Scientist: The target is a DUF4065 domain-containing protein from Candidatus Thermoplasmatota.

Target sequence: MKGKDALAYVLYNLGCIHPFILSRIVALAELSYLKENKRRLTDLKYTGMQAAFYIENLNEIIAGDDCFRKREGDPSKRILGCIEYVCEPGNLDEDKKYLDEAMDRAYDLTDSELNELVVKDEYYRYLIS

Starting minibinder: QTLYDIFMGFQWEEIQQAAKSVDSAIRVLEKAARVLGDERLRRLLEIIKRASPEEKERLVDALLMEILKSGENSEYERQIREQRRRWRRR

A model of the two together, with the target as the first chain:
């Protein structure tokens, strides 16, 4: 599936979420897909150190699409930045089950636990550019 | 205010810089230390800057991991719980 469609689906279901959390949830789905199918679920690229890895060019991927809305953070006011999708996402095929499972697995995890689950996966190195 | 809240609350451009490289992450952490007035963090970052490139990367990544762990019961964790309620639509 297209990376942008995966982002839209996760954001539609979770609401406004921080880009690190978005990156970890989509990456978790990609790892499950890689393990089962030996190819990528999306064309997204990931970059950065393990504690702060991030979807490469996220701003450019969502640019010009009014369905994606960014809210900037403000640490002085304890406001976290987030991205939301305010339209109806397109219909995804059966591969959306990997996104559903990733959201389910993340449901009860802390930010640290979710990060460790992704970066310690044996297939993680295939996501990082 | 915690270091986690400051780090996660940075602007998109700062988040991208922190993800790009070890040196960029250090600059973002130095900004966070200034916002908090955290002299211990500032001194630690000065020590880290003098390390070899490999050791520098390990130390910065470990520091970021500790920042993530410190986020328990933060404003961010409350927001995550609210988002999970939307997912469950049950």
């Amino acid at each position: 599936m297209k990376g942008k469609d995966a982002l839209a689906y996760v954001l539609y279901n979770l609401g406004c979420i921080h880009p690190f959390i978005l990156s970890r949830i989509v990456a978790l789905a990609e790892l499950s897909y890689l393990k089962e199918n030996k190819r990528r679920l999306t064309d997204l690229k990931y970059t950065g150190m393990q504690a702060a890895f991030y979807i490469e060019n996220l701003n450019e991927i969502i640019a010009g699409d009014d369905c994606f809305r960014k809210r900037e953070g403000d640490p002085s006011k304890r406001i976290l930045g987030c991205i939301e999708y305010v339209c109806e996402p397109g219909n995804l095929d059966e591969d959306k089950k990997y996104l559903d499972e990733a959201m389910d697995r993340a449901y009860d995890l802390t930010d640290s636990e979710l990060n460790e689950l992704v970066v310690k996966d044996e297939y993680y190195r295939y996501l990082i550019s | 205010q915690t270091l986690y809240d400051i780090f996660m609350g940075f602007q998109w451009e700062e988040i991208q810089q922190a993800a790009k490289s070890v040196d960029s992450a250090i600059r973002v952490l130095e900004k966070a230390a200034r916002v908090l007035g955290d002299e211990r963090l500032r001194r630690l970052l000065e020590i880290i800057k003098r390390a070899s490139p490999e050791e520098k990367e390990r130390l910065v990544d470990a520091l970021l991991m500790e920042i993530l762990k410190s986020g328990e019961n933060s404003e961010y964790e409350r927001q995550i719980r609210e988002q999970r309620r939307r997912w469950r639509r049950r």

All structures and binding effects here are computed, not measured.

What's the likely effect of Q16V/Q79E in the binder?

Colleague: Likely no real change. In the binder's second helix, Val16 still rests against target Tyr54 but cannot make glutamine's hydrogen bond to target Asn59. In the sixth helix, Glu79 gives up contact with target Leu80. New contacts from binder Tyr76 and Arg81 may compensate. The starting design remains the parent sequence.

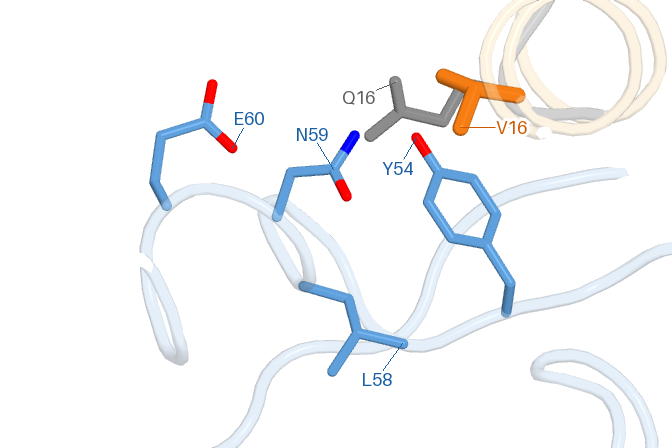
Q16V beside target Tyr54, Leu58, Asn59 and Glu60, with the old side chain gray, the new one orange and target residues blue. Here and below, any dashes link polar atoms that lie close in one sampled model; the discussion ignores those that don't recur across predictions.

Scientist: Is predicted binding stronger or weaker for the E13H/R88M variant?

Colleague: Neither; about equal. Binder position 13 has no lasting contact with the target as either residue. Near the binder's C-terminus, Met88 lies against target Tyr107 as arginine does and also reaches target Asp104, with no evident benefit. Neither substitution is kept.

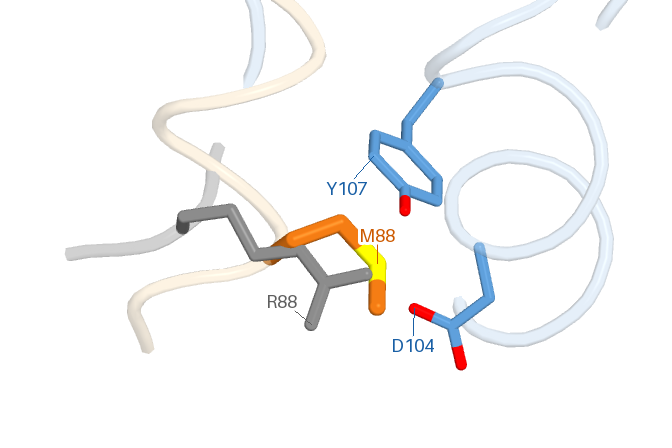
R88M with target Asp104 and Tyr107.

Scientist: Is the V60W variant predicted to be the better binder?

Colleague: No, predicted far worse. Val60, in the binder's fifth helix, sits against target Met49. With tryptophan there, the binder cannot be placed reliably on the target. The large indole ring probably overfills a space suited to a small hydrophobic side chain.

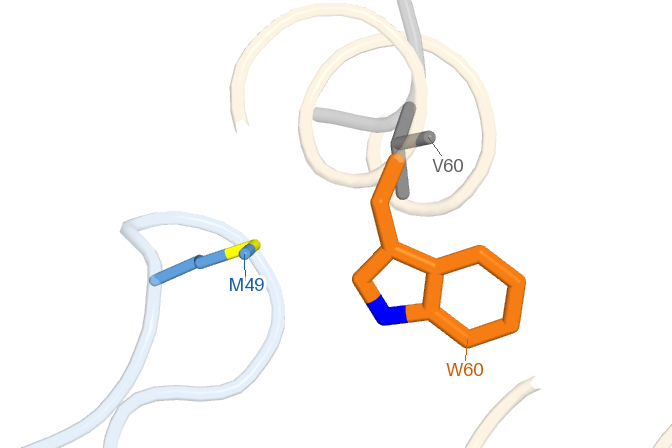
V60W with target Met49.

Scientist: What consequence does Q11T/I15L have for binding?

Colleague: Predicted binding becomes stronger. In the loop after the binder's first helix, Thr11 loses glutamine's hydrogen bond to the backbone of target Gly73. In the second helix, Ile15 touches target Pro19, Phe20 and Tyr54, whereas Leu15 meets His18 and Phe20.

Binder Gln16 gains hydrogen bonds to target Glu60 and the Asn59 backbone, and binder Ala19 forms a backbone hydrogen bond with target Gly48. The helix may be seating better, though neither substitution can be credited separately. Both enter the parent sequence.

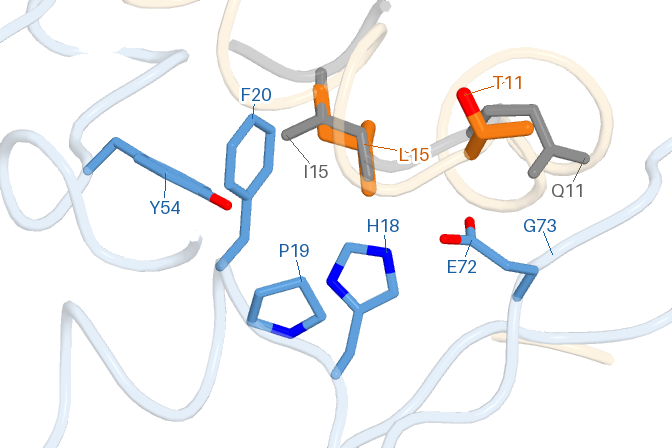
I15L and Q11T with target His18, Pro19, Phe20, Tyr54, Glu72 and Gly73.

Scientist: What's the likely effect of F10I?

Colleague: Likely a loss in binding. Phe10, in that same binder loop, leans on target Pro75, while isoleucine makes no persistent contact. Binder Gln16 also loses its bond to the target Asn59 backbone. Isoleucine branches right next to the main chain, which might restrict the loop's shape. The parent sequence stands.

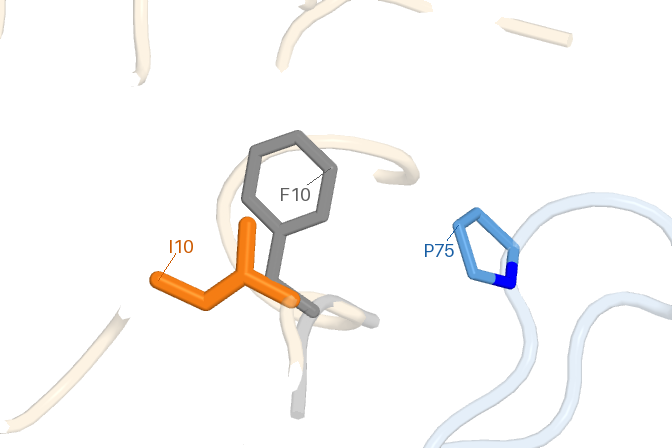
F10I with target Pro75.

Scientist: And Y4F/L15D/K69S: stronger or weaker in the prediction?

Colleague: Weaker. Phe4, in the binder's first helix, lacks the hydroxyl that bonds to target Asp111. Asp15 hydrogen-bonds to target His18, but puts a charge against the ring of target Phe20, where leucine seems a more natural partner. Binder position 69 only grazes target Ser112 either way. Binder Phe7 also leaves Phe20, and binder Met8 loses its backbone bond to His18. The blame can't be assigned to one substitution, and all are dropped.

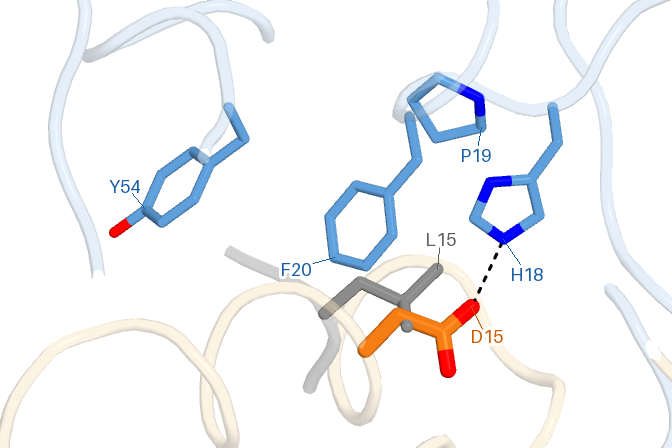
L15D with target His18, Pro19, Phe20 and Tyr54.

Scientist: Is the Q1E/F10V variant predicted to bind better?

Colleague: No, predicted worse. At the binder's N-terminus, Gln1 hydrogen-bonds to the backbone of target Pro75, whereas Glu1 only brushes target Arg78. Val10 loses phenylalanine's contact with Pro75, and binder Gln16 again loses its bond to the target Asn59 backbone. Valine branches as isoleucine does, so the loop may have the same difficulty, but Glu1 could also contribute.

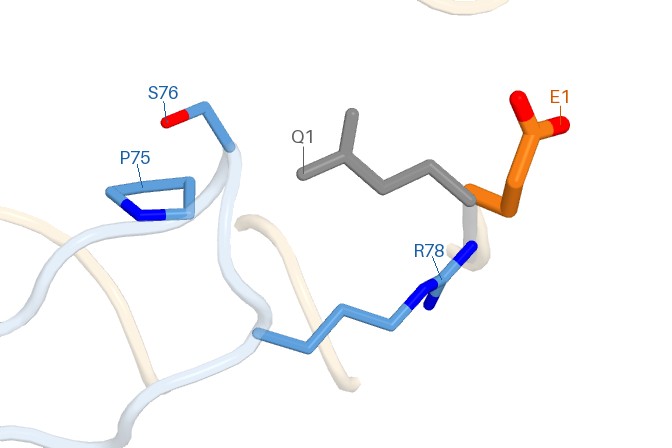
Q1E with target Pro75, Ser76 and Arg78.

Scientist: What does Q16N do to binding?

Colleague: Predicted binding becomes weaker. In this parent sequence, Gln16 hydrogen-bonds to target Asn59 and Glu60 and to the backbone of Leu58 and Asn59. Asparagine has the same amide on a shorter stem, apparently too short, and retains only the contact with target Tyr54. Valine's earlier tolerance comes in a design where this network is less developed. Gln16 stays.

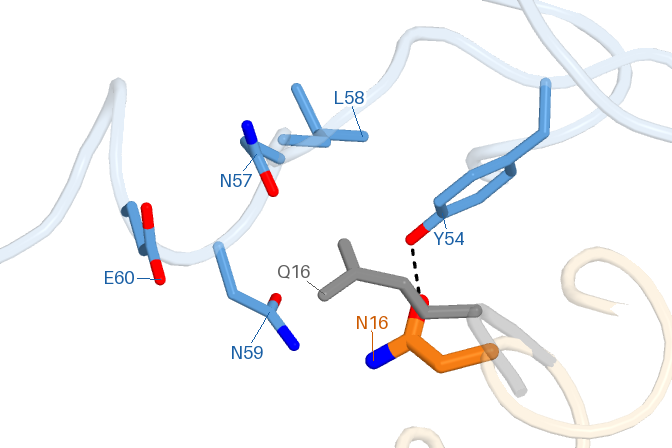
Q16N with target Tyr54, Asn57, Leu58, Asn59 and Glu60.

Scientist: What's the likely effect of F10A?

Colleague: Likely a gain in binding. The contacts don't explain it: alanine also loses target Pro75, and binder Gly9 loses its backbone bond to target Asp74. So losing Pro75 is unlikely to be the whole problem with isoleucine and valine. Perhaps a small, unbranched residue lets the loop settle more comfortably. Ala10 joins the parent sequence.

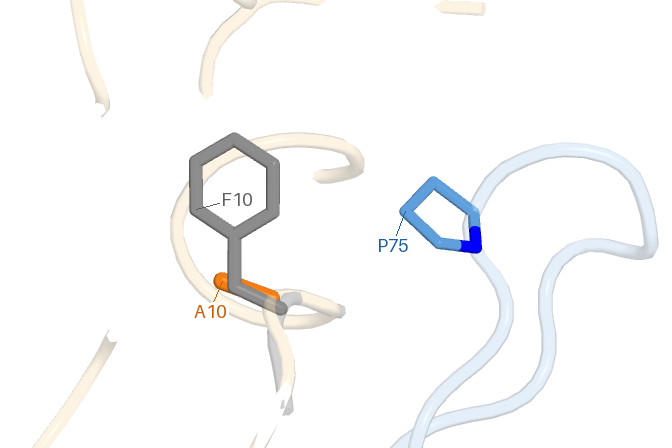
F10A with target Pro75.

Scientist: Does K69R make predicted binding stronger or weaker?

Colleague: Neither; about equal. Lys69, in the binder's fifth helix, hardly reaches target Ser112, while arginine forms a salt bridge with target Glu116. If that pair is exposed, the cost of displacing water may cancel its attraction. Lysine stays.

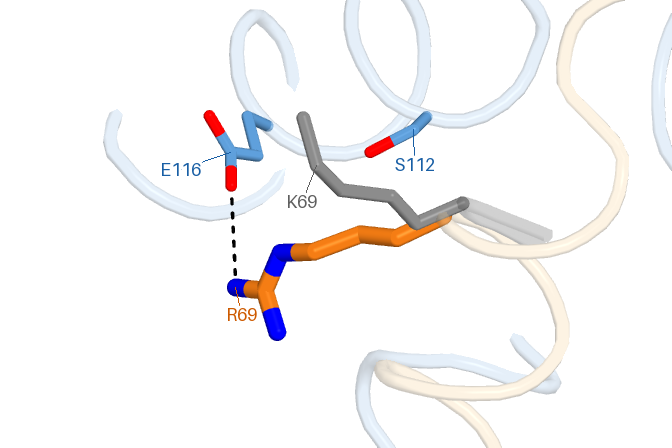
K69R with target Ser112 and Glu116.

Scientist: Is the Q16E variant predicted to be the better binder?

Colleague: No, predicted comparable. Glutamate keeps the contact with target Tyr54 and a hydrogen bond to target Asn59, though the rest of glutamine's network goes. Set beside asparagine, this suggests that reaching Asn59 matters more here than keeping every bond. The parent sequence is unchanged.

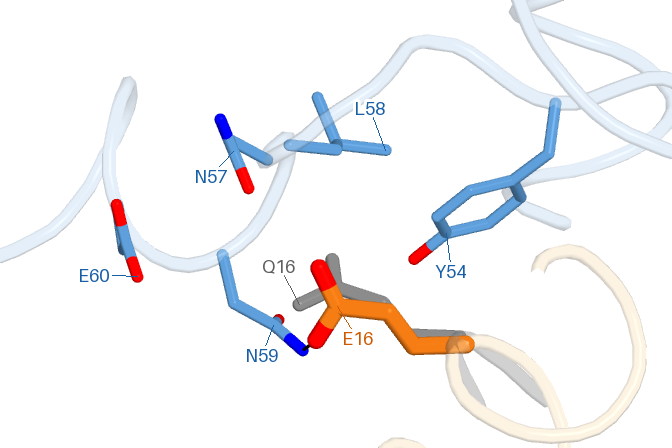
Q16E with target Tyr54, Asn57, Leu58, Asn59 and Glu60.

Scientist: How does W12F affect binding?

Colleague: Predicted binding becomes stronger. Trp12, in the binder's second helix, nestles among target Pro19, Lys70, Glu72, Cys82 and Ile83. Phenylalanine keeps those neighbours, adds target Gly81, and preserves the binder's backbone bonds to target Asn59 and Glu72. It gives up a hydrogen bond to the target Arg71 backbone, so the smaller ring presumably fits well enough to outweigh that. Phe12 is carried forward.

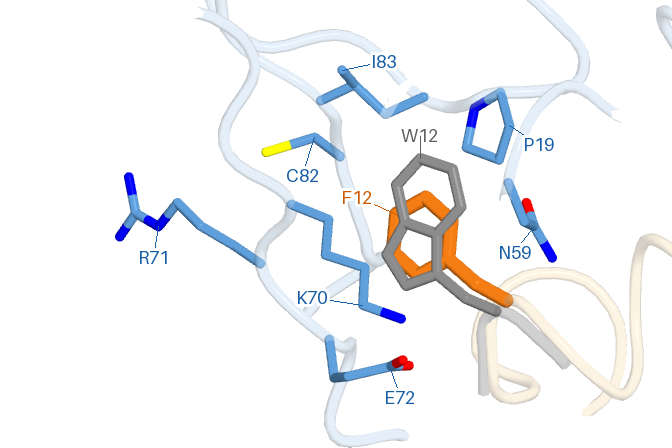
W12F with target Pro19, Asn59, Lys70, Arg71, Glu72, Cys82 and Ile83.

Scientist: What's the likely effect of A19P/D61V?

Colleague: Likely a large loss in binding. Ala19, in the binder's second helix, touches target Tyr54 and bonds to the Gly48 backbone. Proline, which tends to distort helices, loses both and meets target Ala52 instead. In the fifth helix, Asp61 hydrogen-bonds to the backbone of target Gln50 and Ala51, which valine's side chain cannot do. Either substitution could be responsible, and neither is kept.

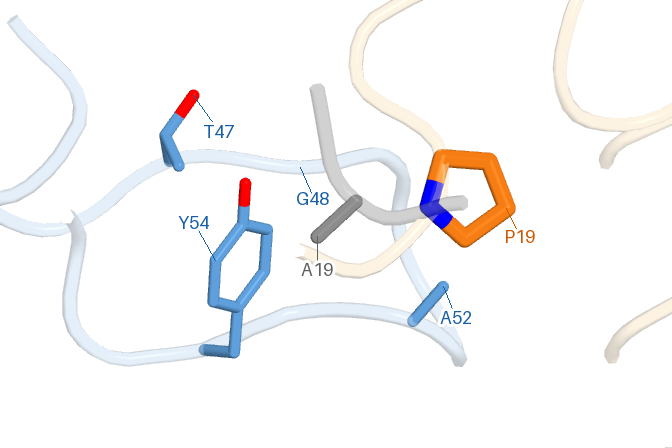
A19P with target Thr47, Gly48, Ala52 and Tyr54.

Scientist: Stronger or weaker, as modelled, for A19K/A25V?

Colleague: Much weaker. Lys19 makes a backbone hydrogen bond to target Tyr54 but loses the one to target Gly48, and binder Gln16 comes away from target Tyr54 and Asn57. Val25, in the third helix, makes fuller contact with target Met49 than alanine does. The long lysine may displace the second helix, although valine's part can't be separated. Both alanines stay.

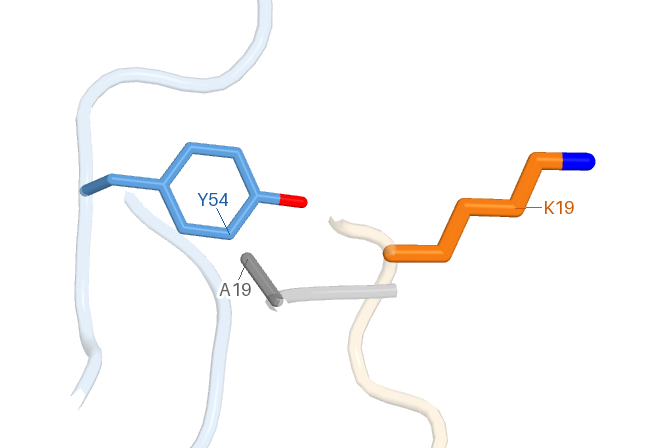
A19K with target Tyr54, the old binder laid onto the new pose.

Scientist: Is the G9M/E57R/E75R variant predicted to bind better?

Colleague: No, predicted comparable. Gly9, ending the binder's first helix, only skims the target. Methionine spreads across target Pro75, Arg78, Ile79 and Leu80, and its backbone bonds with target Asp74. In the fifth helix, Arg57 trades glutamate's contact with target Met49 for a hydrogen bond to the Gly48 backbone. Binder position 75, previously clear of the target, now brings a positive charge near target Arg78. Gains and costs may cancel, and the parent sequence stands.

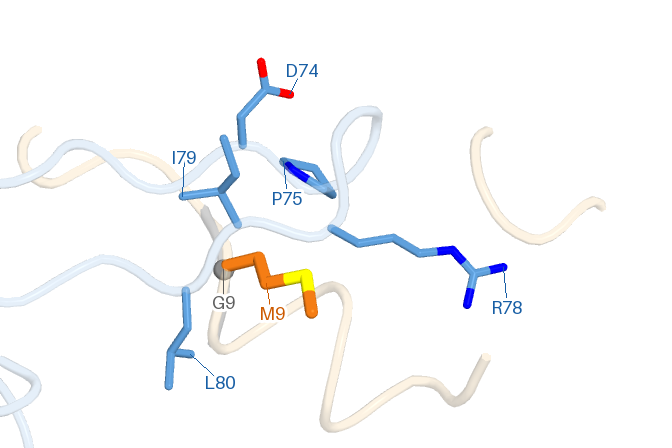
G9M with target Asp74, Pro75, Arg78, Ile79 and Leu80.

Scientist: What consequence does G9M have on its own?

Colleague: Essentially none; predicted binding is about unchanged. Met9 makes the same contacts with that target loop, so the arginines don't seem to be hiding a gain. Meanwhile binder Trp87 loses target Asp100 and Met103, and binder Glu72 loses target Thr110, which may offset the added surface. The parent sequence keeps glycine.

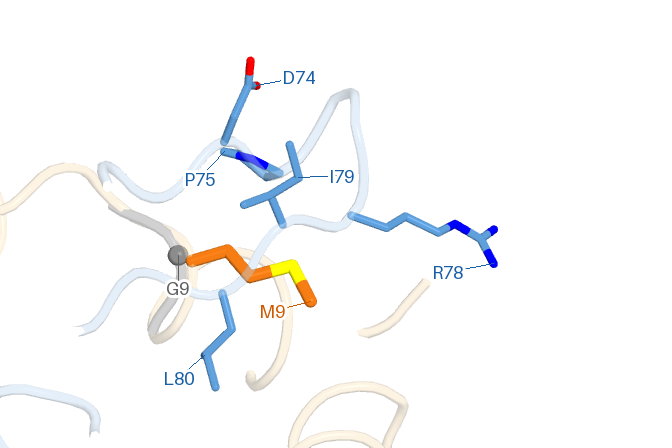
G9M alone, with target Asp74, Pro75, Arg78, Ile79 and Leu80.

Scientist: What's the likely effect of A19I?

Colleague: Likely a large loss in binding. Isoleucine touches more of the target than alanine, adding Phe20, Thr47 and Ala52 to Tyr54. But the backbone bond to target Gly48 disappears, as do binder Gln16's bonds to the backbone of target Leu58 and Asn59. Extra bulk probably props the helix away from the target, which would fit the proline and lysine variants too. Ala19 stays.

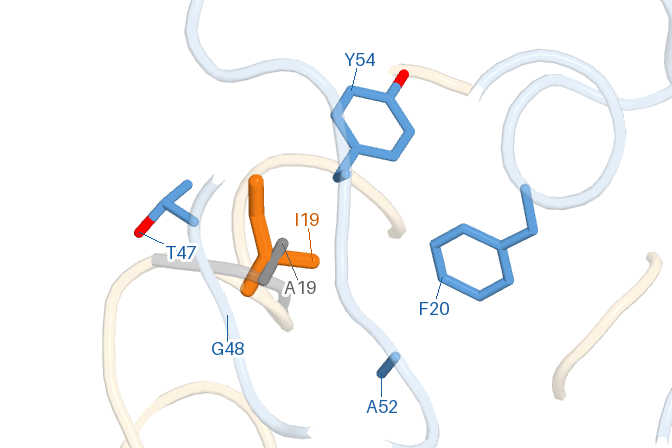
A19I with target Phe20, Thr47, Gly48, Ala52 and Tyr54.

Scientist: Is M8D predicted to bind more strongly or more weakly?

Colleague: Far more weakly. Met8, in the binder's first helix, lies against target His18 and Phe20, with its backbone hydrogen-bonded to His18. Aspartate leaves no dependable model of the complex. Replacing a flexible hydrophobic chain with a short, charged one probably sacrifices packing and forces a carboxylate out of water. Methionine stays.

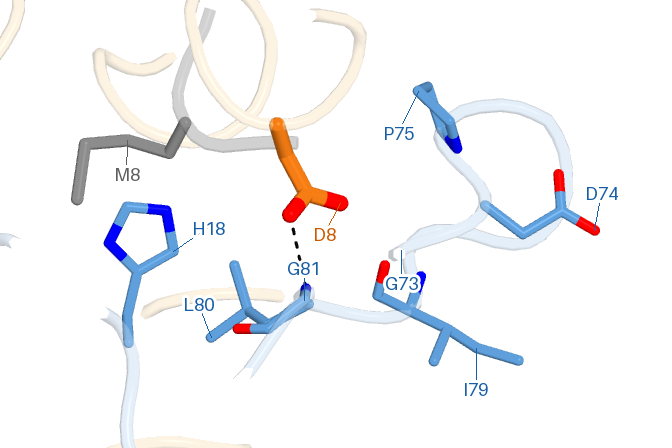
M8D with target His18, Gly73, Asp74, Pro75, Ile79, Leu80 and Gly81.

Scientist: Is the G9M/E72K/I80N variant predicted to be the better binder?

Colleague: Yes, predicted better. Met9 again covers target Pro75, Arg78, Ile79 and Leu80 and bonds to the Asp74 backbone. In the binder's fifth helix, Lys72 largely withdraws from target Thr110, which glutamate touches. In the sixth, Ile80 scarcely meets target Asp111, whereas Asn80 rests against target Leu80. Binder Arg81 also gains target Asp108.

Since G9M alone is neutral, the gain seems to need at least one of the other substitutions. E72K might ease repulsion near the target's acidic Asp108 and Asp111, though no variant isolates it. All three are kept.

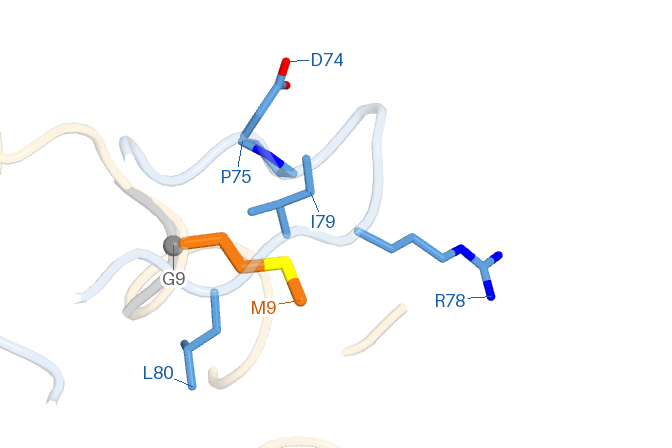
G9M in the G9M/E72K/I80N variant, with target Asp74, Pro75, Arg78, Ile79 and Leu80.

Scientist: Which design comes out best overall?

Colleague: That one, carrying G9M/F10A/Q11T/W12F/I15L/E72K/I80N relative to the start. It is predicted to bind far better than the starting design, and its interface is modelled with confidence.

Final sequence: QTLYDIFMMATFEELQQAAKSVDSAIRVLEKAARVLGDERLRRLLEIIKRASPEEKERLVDALLMEILKSGKNSEYERQNREQRRRWRRR

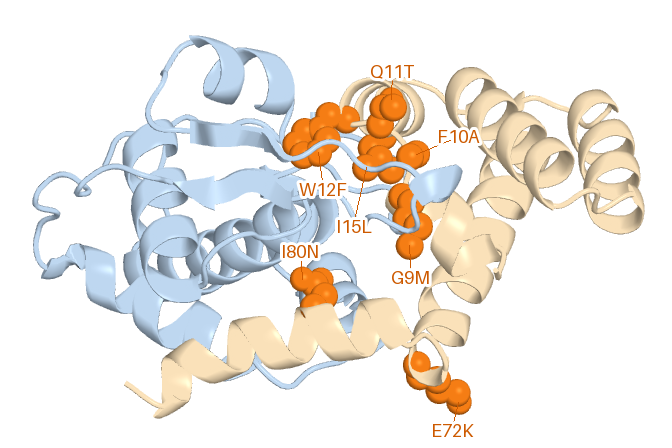
The whole final complex, with the target pale blue, the binder pale orange and side chains that differ from the start as orange spheres.

Scientist: So what does this target want from a binder?

Colleague: The predictions favor hydrophobic side chains of the right size. That means methionine at binder position 8 against target His18 and Phe20, phenylalanine at 12 in the pocket around target Pro19, Cys82 and Ile83, and valine at 60 against target Met49. Leu15 against target Phe20 is favored together with Thr11, and Met9 along the target's Pro75 loop only in combination with Lys72 and Asn80.

They favor alanine at binder positions 10 and 19, and at 16 a polar side chain long enough to reach target Asn59. Binder Tyr4 and Asp61 supply hydrogen bonds, and Trp87 makes broad contact around target Leu14 and Asp104, though none is changed in isolation.

They disfavor aspartate at binder position 8, asparagine at 16, bulk at 19 or 60, and probably branching next to the backbone at 10. An added salt bridge or a larger contact surface does not by itself improve predicted binding.